# Substitutions in a minibinder against glucose/ribitol dehydrogenase

The binder covers a surface of glucose/ribitol dehydrogenase, from Pentapetalae, where a proline- and leucine-rich loop lies beside a helix bearing both charged and hydrophobic side chains. All structures and binding effects described here are computed, and none is measured.

Target: MLCSVMVRLVGSVSSRIPITQNSCLHSRRLLTSRPSTGTSNNGVVGTTTCVLRRGSSSIHTFKAKAMRREDGERRFPPQHQDGQPGKEYLMDPLPIFSDPNYKPTNKLQGKVALVIGGDSGIGRAVCYSFAKEGATIAFTYVKDVEDIDAKYTLEIINDAKISNAGDPIAIPTDVRYDKNCKDVVDKVVATYGRIDVLVNNAAVQYETYTLDDITEERLERIFRTNIFSHFFMTRHAVKHMKPGSSIINTTSALGFSGSPKLIDYASTKGAIVNFTKSLAIFLVDKGIRVNGVAPGPIWTPLEAASLNDDDIATFGSEVPMNRAAQPVEIAPSYVFLASKDSSYYTGTFLHPDGGELDNAIPSVNNNNTINP

Starting binder, 63 residues: NYSYINEKGELKLIENVEQAKEFAVELTREIHKNGGFPTEDSKEAIKLIREVREELKEEEAAQ

Predicted starting complex, target first:
Amino acid sequence: MLCSVMVRLVGSVSSRIPITQNSCLHSRRLLTSRPSTGTSNNGVVGTTTCVLRRGSSSIHTFKAKAMRREDGERRFPPQHQDGQPGKEYLMDPLPIFSDPNYKPTNKLQGKVALVIGGDSGIGRAVCYSFAKEGATIAFTYVKDVEDIDAKYTLEIINDAKISNAGDPIAIPTDVRYDKNCKDVVDKVVATYGRIDVLVNNAAVQYETYTLDDITEERLERIFRTNIFSHFFMTRHAVKHMKPGSSIINTTSALGFSGSPKLIDYASTKGAIVNFTKSLAIFLVDKGIRVNGVAPGPIWTPLEAASLNDDDIATFGSEVPMNRAAQPVEIAPSYVFLASKDSSYYTGTFLHPDGGELDNAIPSVNNNNTINP
Amino acid sequence: NYSYINEKGELKLIENVEQAKEFAVELTREIHKNGGFPTEDSKEAIKLIREVREELKEEEAAQ
């Protein structure tokens, strides 16, 4: 069965005819069972679902398969979102958060992990991979805007978790403010009694075309989200972290190089680099390791909600591997840094960046965008 | 009034914001089964459910 069908019963909202028409599926298009019709010239096909319609007499039902072929040199289709935070469920294509060939080895069994910005993008893939390794997951998200992404992430965590892991929790919060970060930590501790892994991952990003784009308001927003939140979350979480605990901070390749289109974003990621190094030294006597992950161009909602169409078109072409990576390719770095496998790692960074930082001369052309 | 038939063939109503979110999540699962590639029809479904969700949010706020 390759099709889903969505049907809307015909009727008015407030003065419903007491007897609905029997049935029915009403649609602009009939369902077809054939997976590859029309102009597809690739062997890979998909199916689509029947779509409901608003309105009393219209029902939208479809069963069509879509194929994607290389769009010449365009890496991703045109798409736009009206601001930060980005919404993963609106993206085309959806980011990939799982690998069906992944073989978990219980590296995080019995651990409680708190993932900041865990509803989508890299955070979603981290939550999923941690759950596959036996961790109990708590994650934060932005209320209302990210409700759908958070709901889906809860479902995939529940599908992935091992039988003796605790039930996951999704915590709507605004991490720009210290009190809210304390409340998050208090809720996690009240629920699970401990925090073994803290992943500071929430970020926003805005492109810069003139220096006047970097207003006081924009600068405050991006610094509070990308770096103040790391300070706030850490100072509250550390009080509940025992020897053997791990803090993992998401920075960027742009924490180690500059970008003319992302001046304020890159500045916050540079701050995370030094925060990580300093905090690692500060916490070493407590047996808490502090490391970072500095990704290159990763296909995430951050990019879909910030990059213009020209930058989307070439996203990932600027690194030696000549493509963007998917969140599933980044999550293993976090599993490694959260587990005993990294027992001699503190104050350092993993660089899943497609060879970007090994370039002797950073690109300064129109393609120098770096995510997250 | 809005409704849909889920993957199990069950009729589901969309009468509140939570039910609209459930549909969006079901649609996301379906797109993932397609390797993450939405079709034109699924893009229209997303657009419609966003509009439905906003209508329902306004109705719930007015109560």

Each step modifies the parent sequence, meaning the best design so far. Residues belong to the binder unless marked as the target's.

## 1. T28F and F37S

T28, in helix 1, rests against target Y152, and loop residue F37 against target R68 and P93. The variant is predicted to bind less avidly than the parent sequence and is dropped. F28 adds target Y89 and I148, but S37 only grazes the target, and nearby helix contacts are lost. Either crowding at 28 or the missing ring at 37 could be responsible.

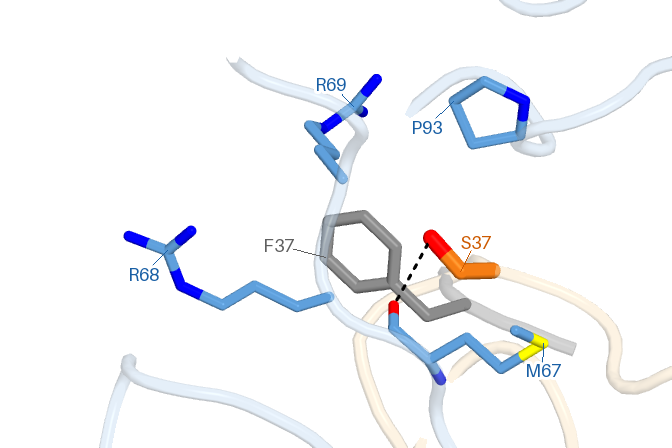
F37S, with the old side chain gray, the new one orange, and target M67, R68, R69 and P93 blue. Throughout, dashed lines are the polar contacts of just the one model drawn; the discussion ignores those that don't recur across predictions.

## 2. Y2P and G36T

Y2, in strand 1, has no steady partner, while loop residue G36 forms a backbone hydrogen bond with target L94. With these substitutions, the binder is expected to bind far worse, so neither is kept. No reliable bound arrangement emerges. Proline may disrupt the strand, or threonine may resist a loop shape that glycine allows.

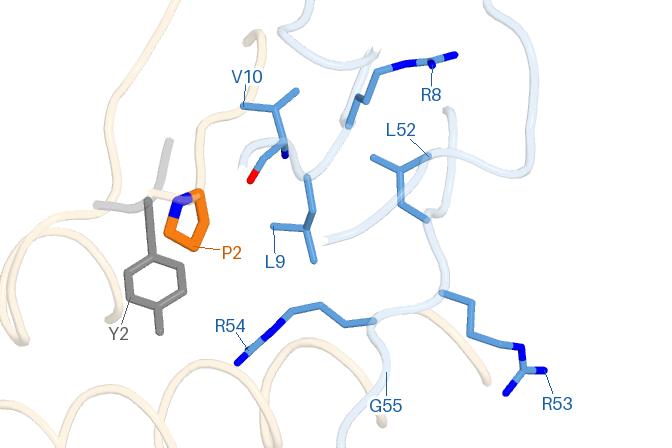
Y2P with target R8 to V10 and L52 to G55.

## 3. E22D and I46M

E22, in helix 1, lies against target K151, and I46, in helix 2, brushes target Y89 and L90. Introducing the pair increases predicted affinity, and both carry forward. D22 forms a salt bridge with target K151, and M46 settles against target Y89. The shorter acid may align better with the lysine, and flexible methionine may reach the ring more easily, but their effects are not separated.

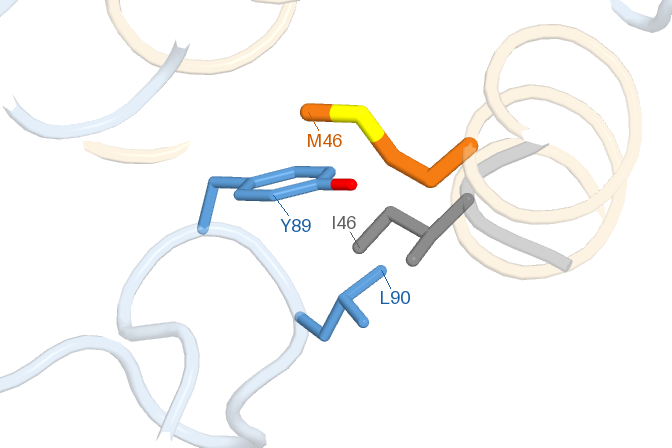
I46M with target Y89 and L90.

## 4. Y2I

In the current parent sequence, Y2 touches target V13. The substitution is computed to be about binding-neutral and is not retained. I2 has no lasting contact, suggesting that the tyrosine contributes little.

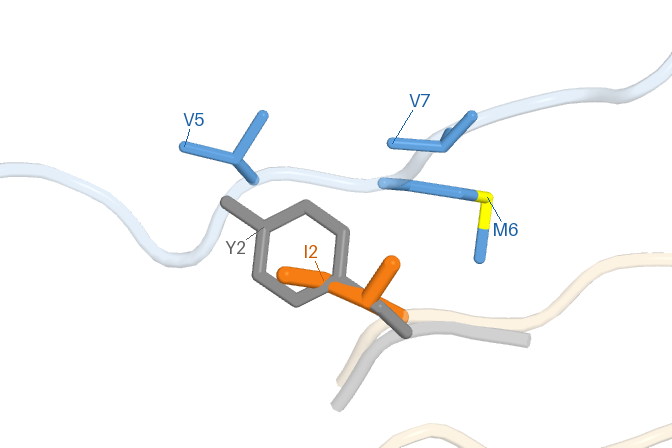
Y2I with target V5, M6 and V7, the old binder overlaid on the new pose.

## 5. V25R and L27E

In helix 1, V25 sits against target K151 and Y152, while L27 skims target T49. The predicted effect on binding is strongly unfavorable, and the pair is dropped. The variant cannot be placed with confidence. Arginine may be repelled by target K151, or losing two hydrophobic side chains may disturb the helix's packing.

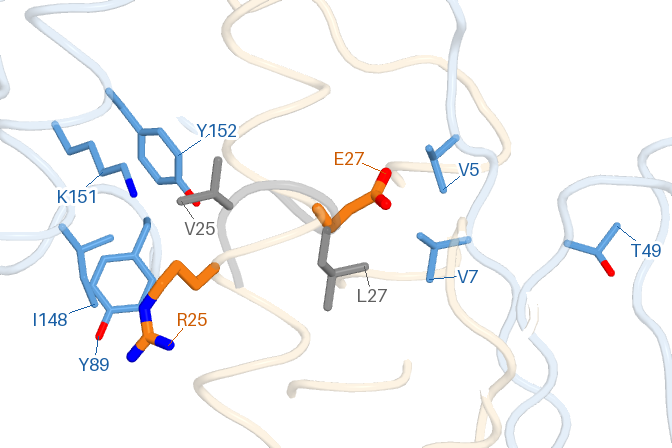
V25R and L27E with target T49, Y89, I148, K151 and Y152.

## 6. I31A

I31, in helix 1, contacts target L94. There is reason to expect that I31A weakens binding, so isoleucine stays. Alanine still reaches the leucine but probably buries less of it, and K43 no longer nestles against target D92.

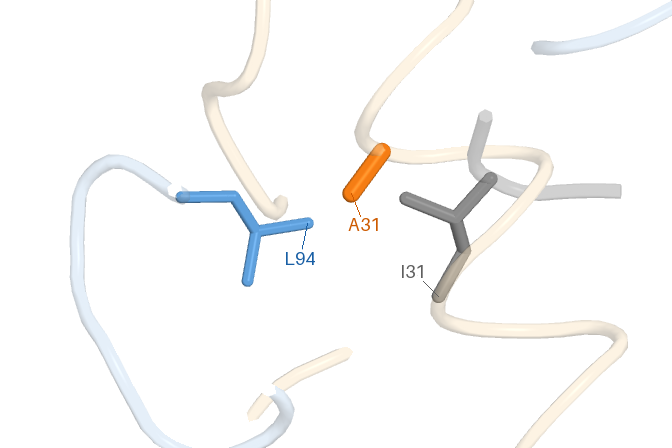
I31A with target L94.

## 7. K21E

K21, in helix 1, lies against target D147 and I148 and forms a salt bridge with the aspartate. The K21E variant is predicted to bind more avidly and becomes the parent sequence.

E21 keeps target I148 but puts a negative charge near target D147, so its own contacts do not explain the gain. The benefit may come from the shifted pose: H32 gains hydrogen bonds to target Y152 and the target P95 backbone, and R53 pairs with target D144, although E18 loses its bridge to target K151.

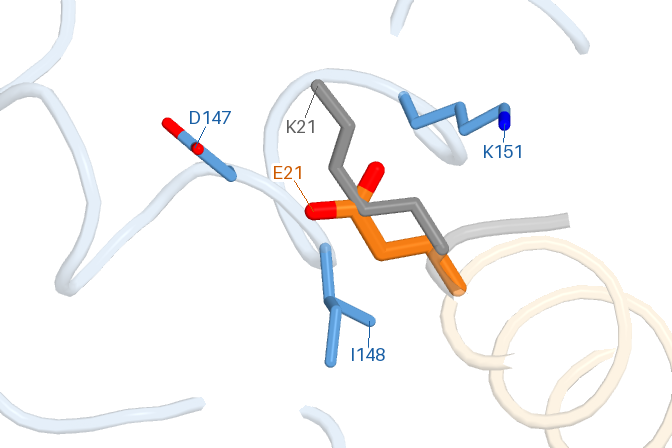
K21E with target D147, I148 and K151.

## 8. N6D and H32R

N6, in strand 1, has no steady contact. H32, in helix 1, sits among target L94, F97 and Y152 and makes the hydrogen bonds just described. If both substitutions are made, predicted binding is far worse, and they are discarded.

D6 remains unengaged. R32 keeps histidine's partners and bridges to target E88, but also approaches target R124. Repulsion or crowding there is plausible, though an effect of N6D cannot be excluded.

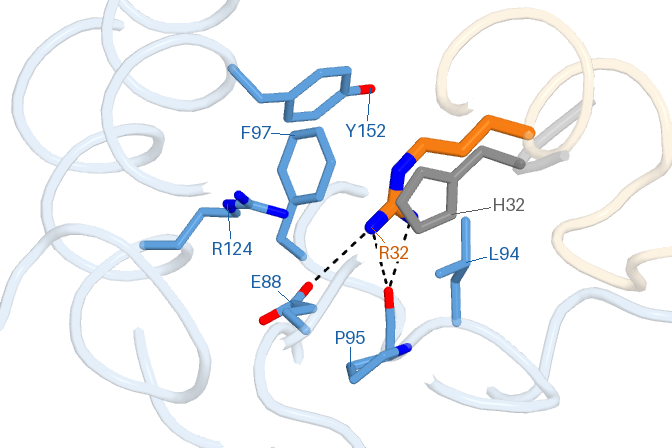
H32R with target E88, L94, P95, F97, R124 and Y152.

## 9. E18R and K43Y

E18, in helix 1, only just reaches target K151, while K43, in helix 2, forms a salt bridge with target D92. Introducing the pair sharply decreases predicted affinity, and the parent sequence stands. No dependable pose is found. Tyrosine cannot supply the salt bridge, and arginine may repel target K151; either could matter.

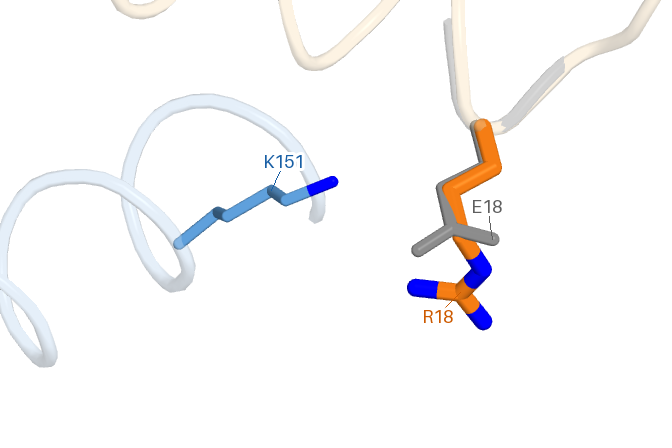
E18R with target K151, the variant overlaid on the earlier design's pose.

## 10. E21K and E51R

E21 touches target I148 near target D147, and E51, in helix 2, has no regular partner. Applied to the parent sequence, the pair disfavors modelled binding and is dropped. K21 regains its bridge to target D147 and R51 stays unengaged, but R53 and K57 lose their bridges to target D144. This fits an indirect benefit of E21, although E51R may contribute.

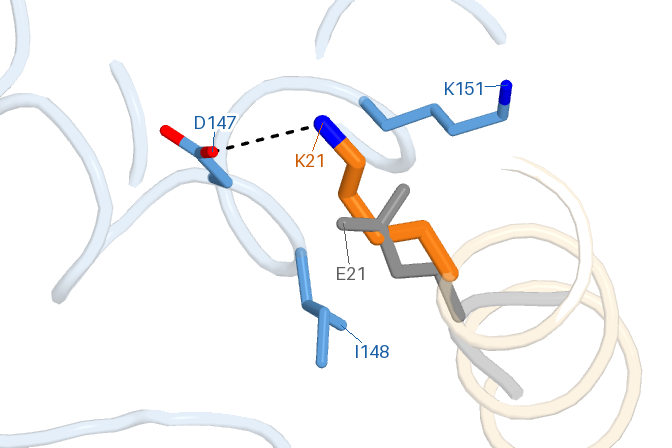
E21K with target D147, I148 and K151.

## 11. N1G

The terminal N1 lightly brushes target L9 to G11 and R53 to G55. The prediction is essentially no effect on binding, and asparagine stays. G1 grazes target V10 to S12, so one marginal contact apparently replaces another.

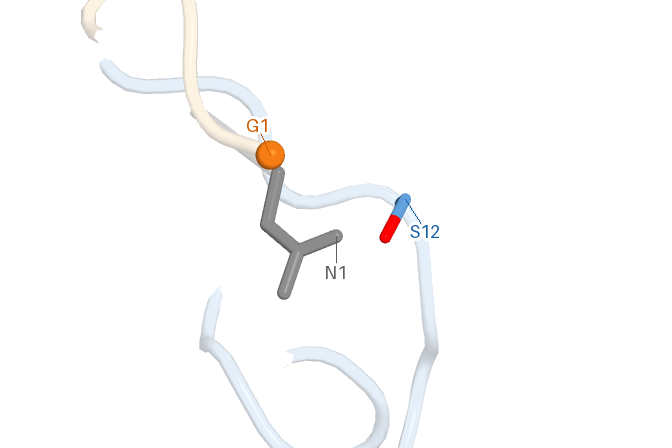
N1G with target S12, the old binder overlaid on the new pose.

## 12. Y2E

Y2 now makes only glancing contact with target R53. Y2E is expected to make binding neither stronger nor weaker and is not adopted. E2 skims target L9 without finding a charged partner. The bridges from R53 and K57 to target D144 also disappear, so their loss alone may not explain step 10.

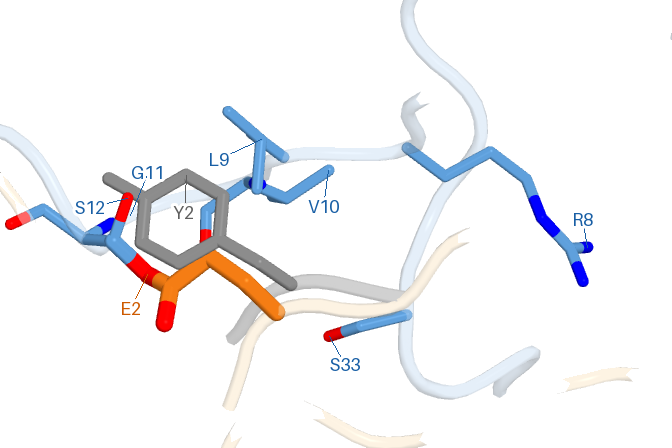
Y2E with target R8 to S12 and S33, the old binder overlaid on the new pose.

## 13. N1G and F37K

N1 has only faint contacts, while F37 rests on target R69 and P93. The variant is predicted to bind about as well as the parent sequence, which is kept. G1 remains peripheral, K37 scarcely reaches target P93, and H32 loses its hydrogen bonds. Since N1G alone is neutral, the ring at 37 appears dispensable in this background.

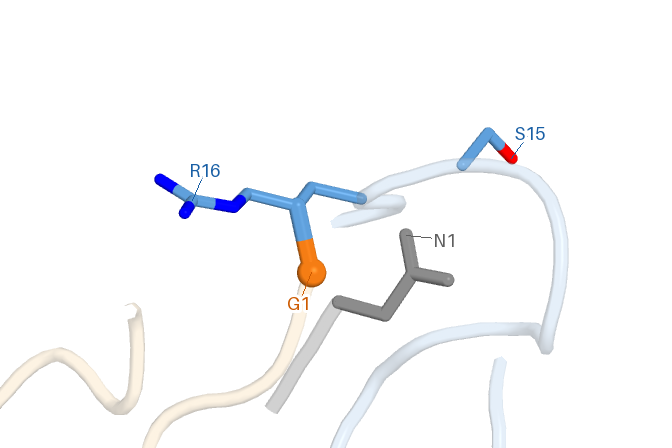
N1G with target S15 and R16, the old binder overlaid on the new pose.

## 14. T39S

Loop residue T39 touches target A64. With T39S, the binder is expected to bind about equally well, and threonine stays. Serine, lacking the methyl group, loses the contact, which is probably a minor one.

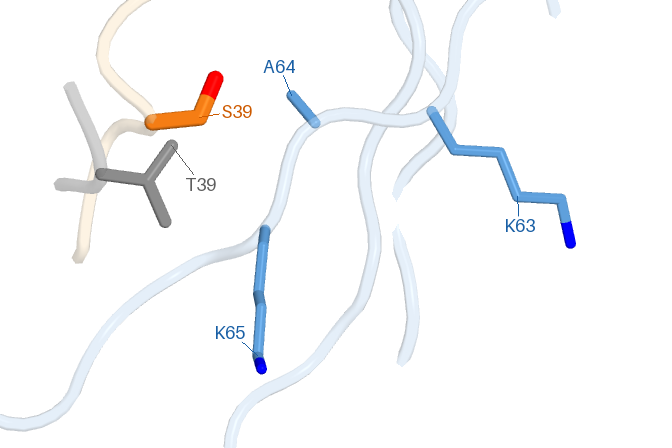
T39S with target K63, A64 and K65.

## 15. Y2D and E30V

Y2 grazes target R53, and E30, in helix 1, has no stable contact. Introducing both raises computed affinity, and they enter the parent sequence.

D2 forms a salt bridge with target R54, and V30 tucks against target T48, C50 and F62. N1 and I5 gain backbone hydrogen bonds to target R8 and V51, respectively, while H32 loses its hydrogen bonds. Charge pairing may anchor the strand while valine buries a largely nonpolar patch, but neither substitution is tested alone.

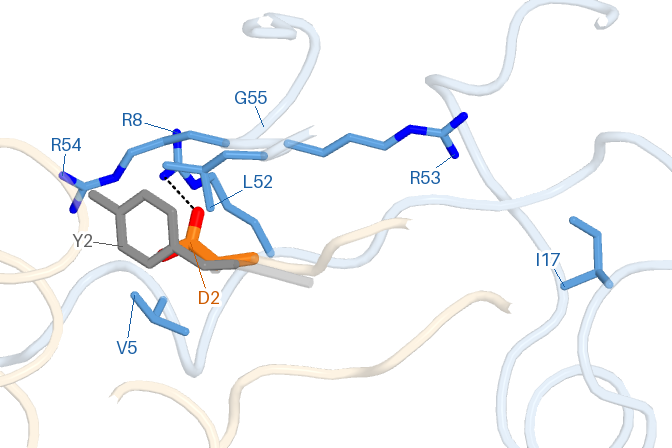
Y2D with target R8 and L52 to G55.

## 16. R53V

Binder R53, in helix 2, forms salt bridges with target D144 and D147 and a hydrogen bond to the target D144 backbone. The substitution is predicted to disfavor binding and is not kept. V53 makes no steady contact, presumably being too short and nonpolar for this acidic patch. A new bridge from K57 to target D147 apparently does not compensate.

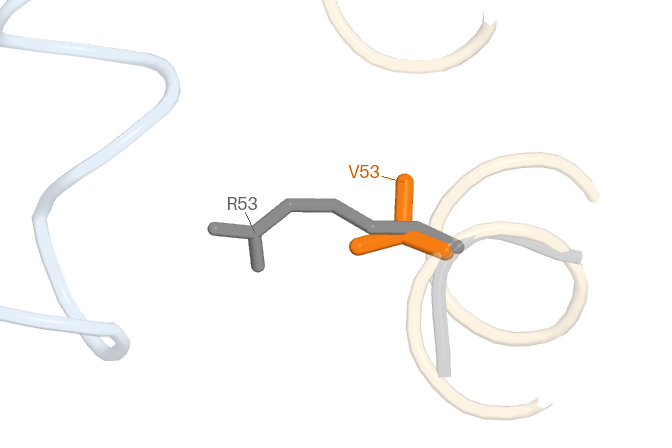
R53V, the old binder overlaid on the new pose, with no target residue close enough to draw.

## The best design and what the target favors

The top-ranked design carries Y2D, K21E, E22D, E30V and I46M. It is predicted to bind far better than the start, with a confidently modelled interface.

Final binder: NDSYINEKGELKLIENVEQAEDFAVELTRVIHKNGGFPTEDSKEAMKLIREVREELKEEEAAQ

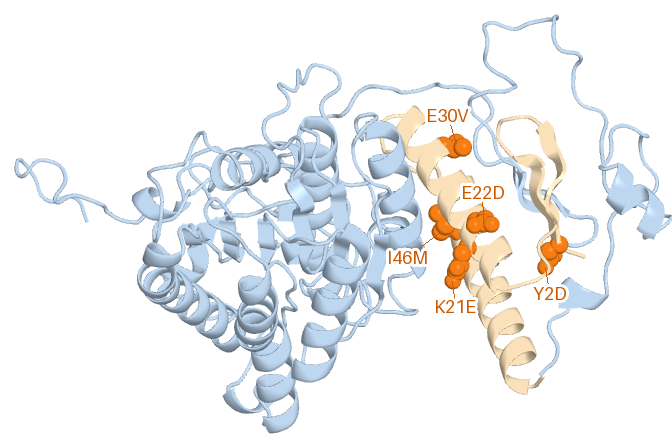
The final complex, with the target pale blue, the binder pale orange and side chains that differ from the start as orange spheres.

The predictions favor a nonpolar face on helix 1: V25 against target K151 and Y152, L27 and V30 near target C50, and a full-sized I31 on target L94. Histidine appears to suit position 32, and glycine position 36, both beside that leucine. On helix 2, flexible M46 meets target Y89.

Around this core, they favor acids at 21 and 22 near target K151, aspartate at 2 opposite target R54, lysine at 43 for target D92, and arginine at 53 for target D144 and D147. Single substitutions support the choices at 21, 31 and 53, while the others rest on paired changes. Positions 1 and 39 tolerate the smaller residues tried, and 37 tolerates lysine.

The predictions argue against shortening 31 or 53. Less certainly, they argue against proline at 2, charges at 25 and 27, added bulk at 28 or 36, arginine at 18 or 32, and tyrosine at 43.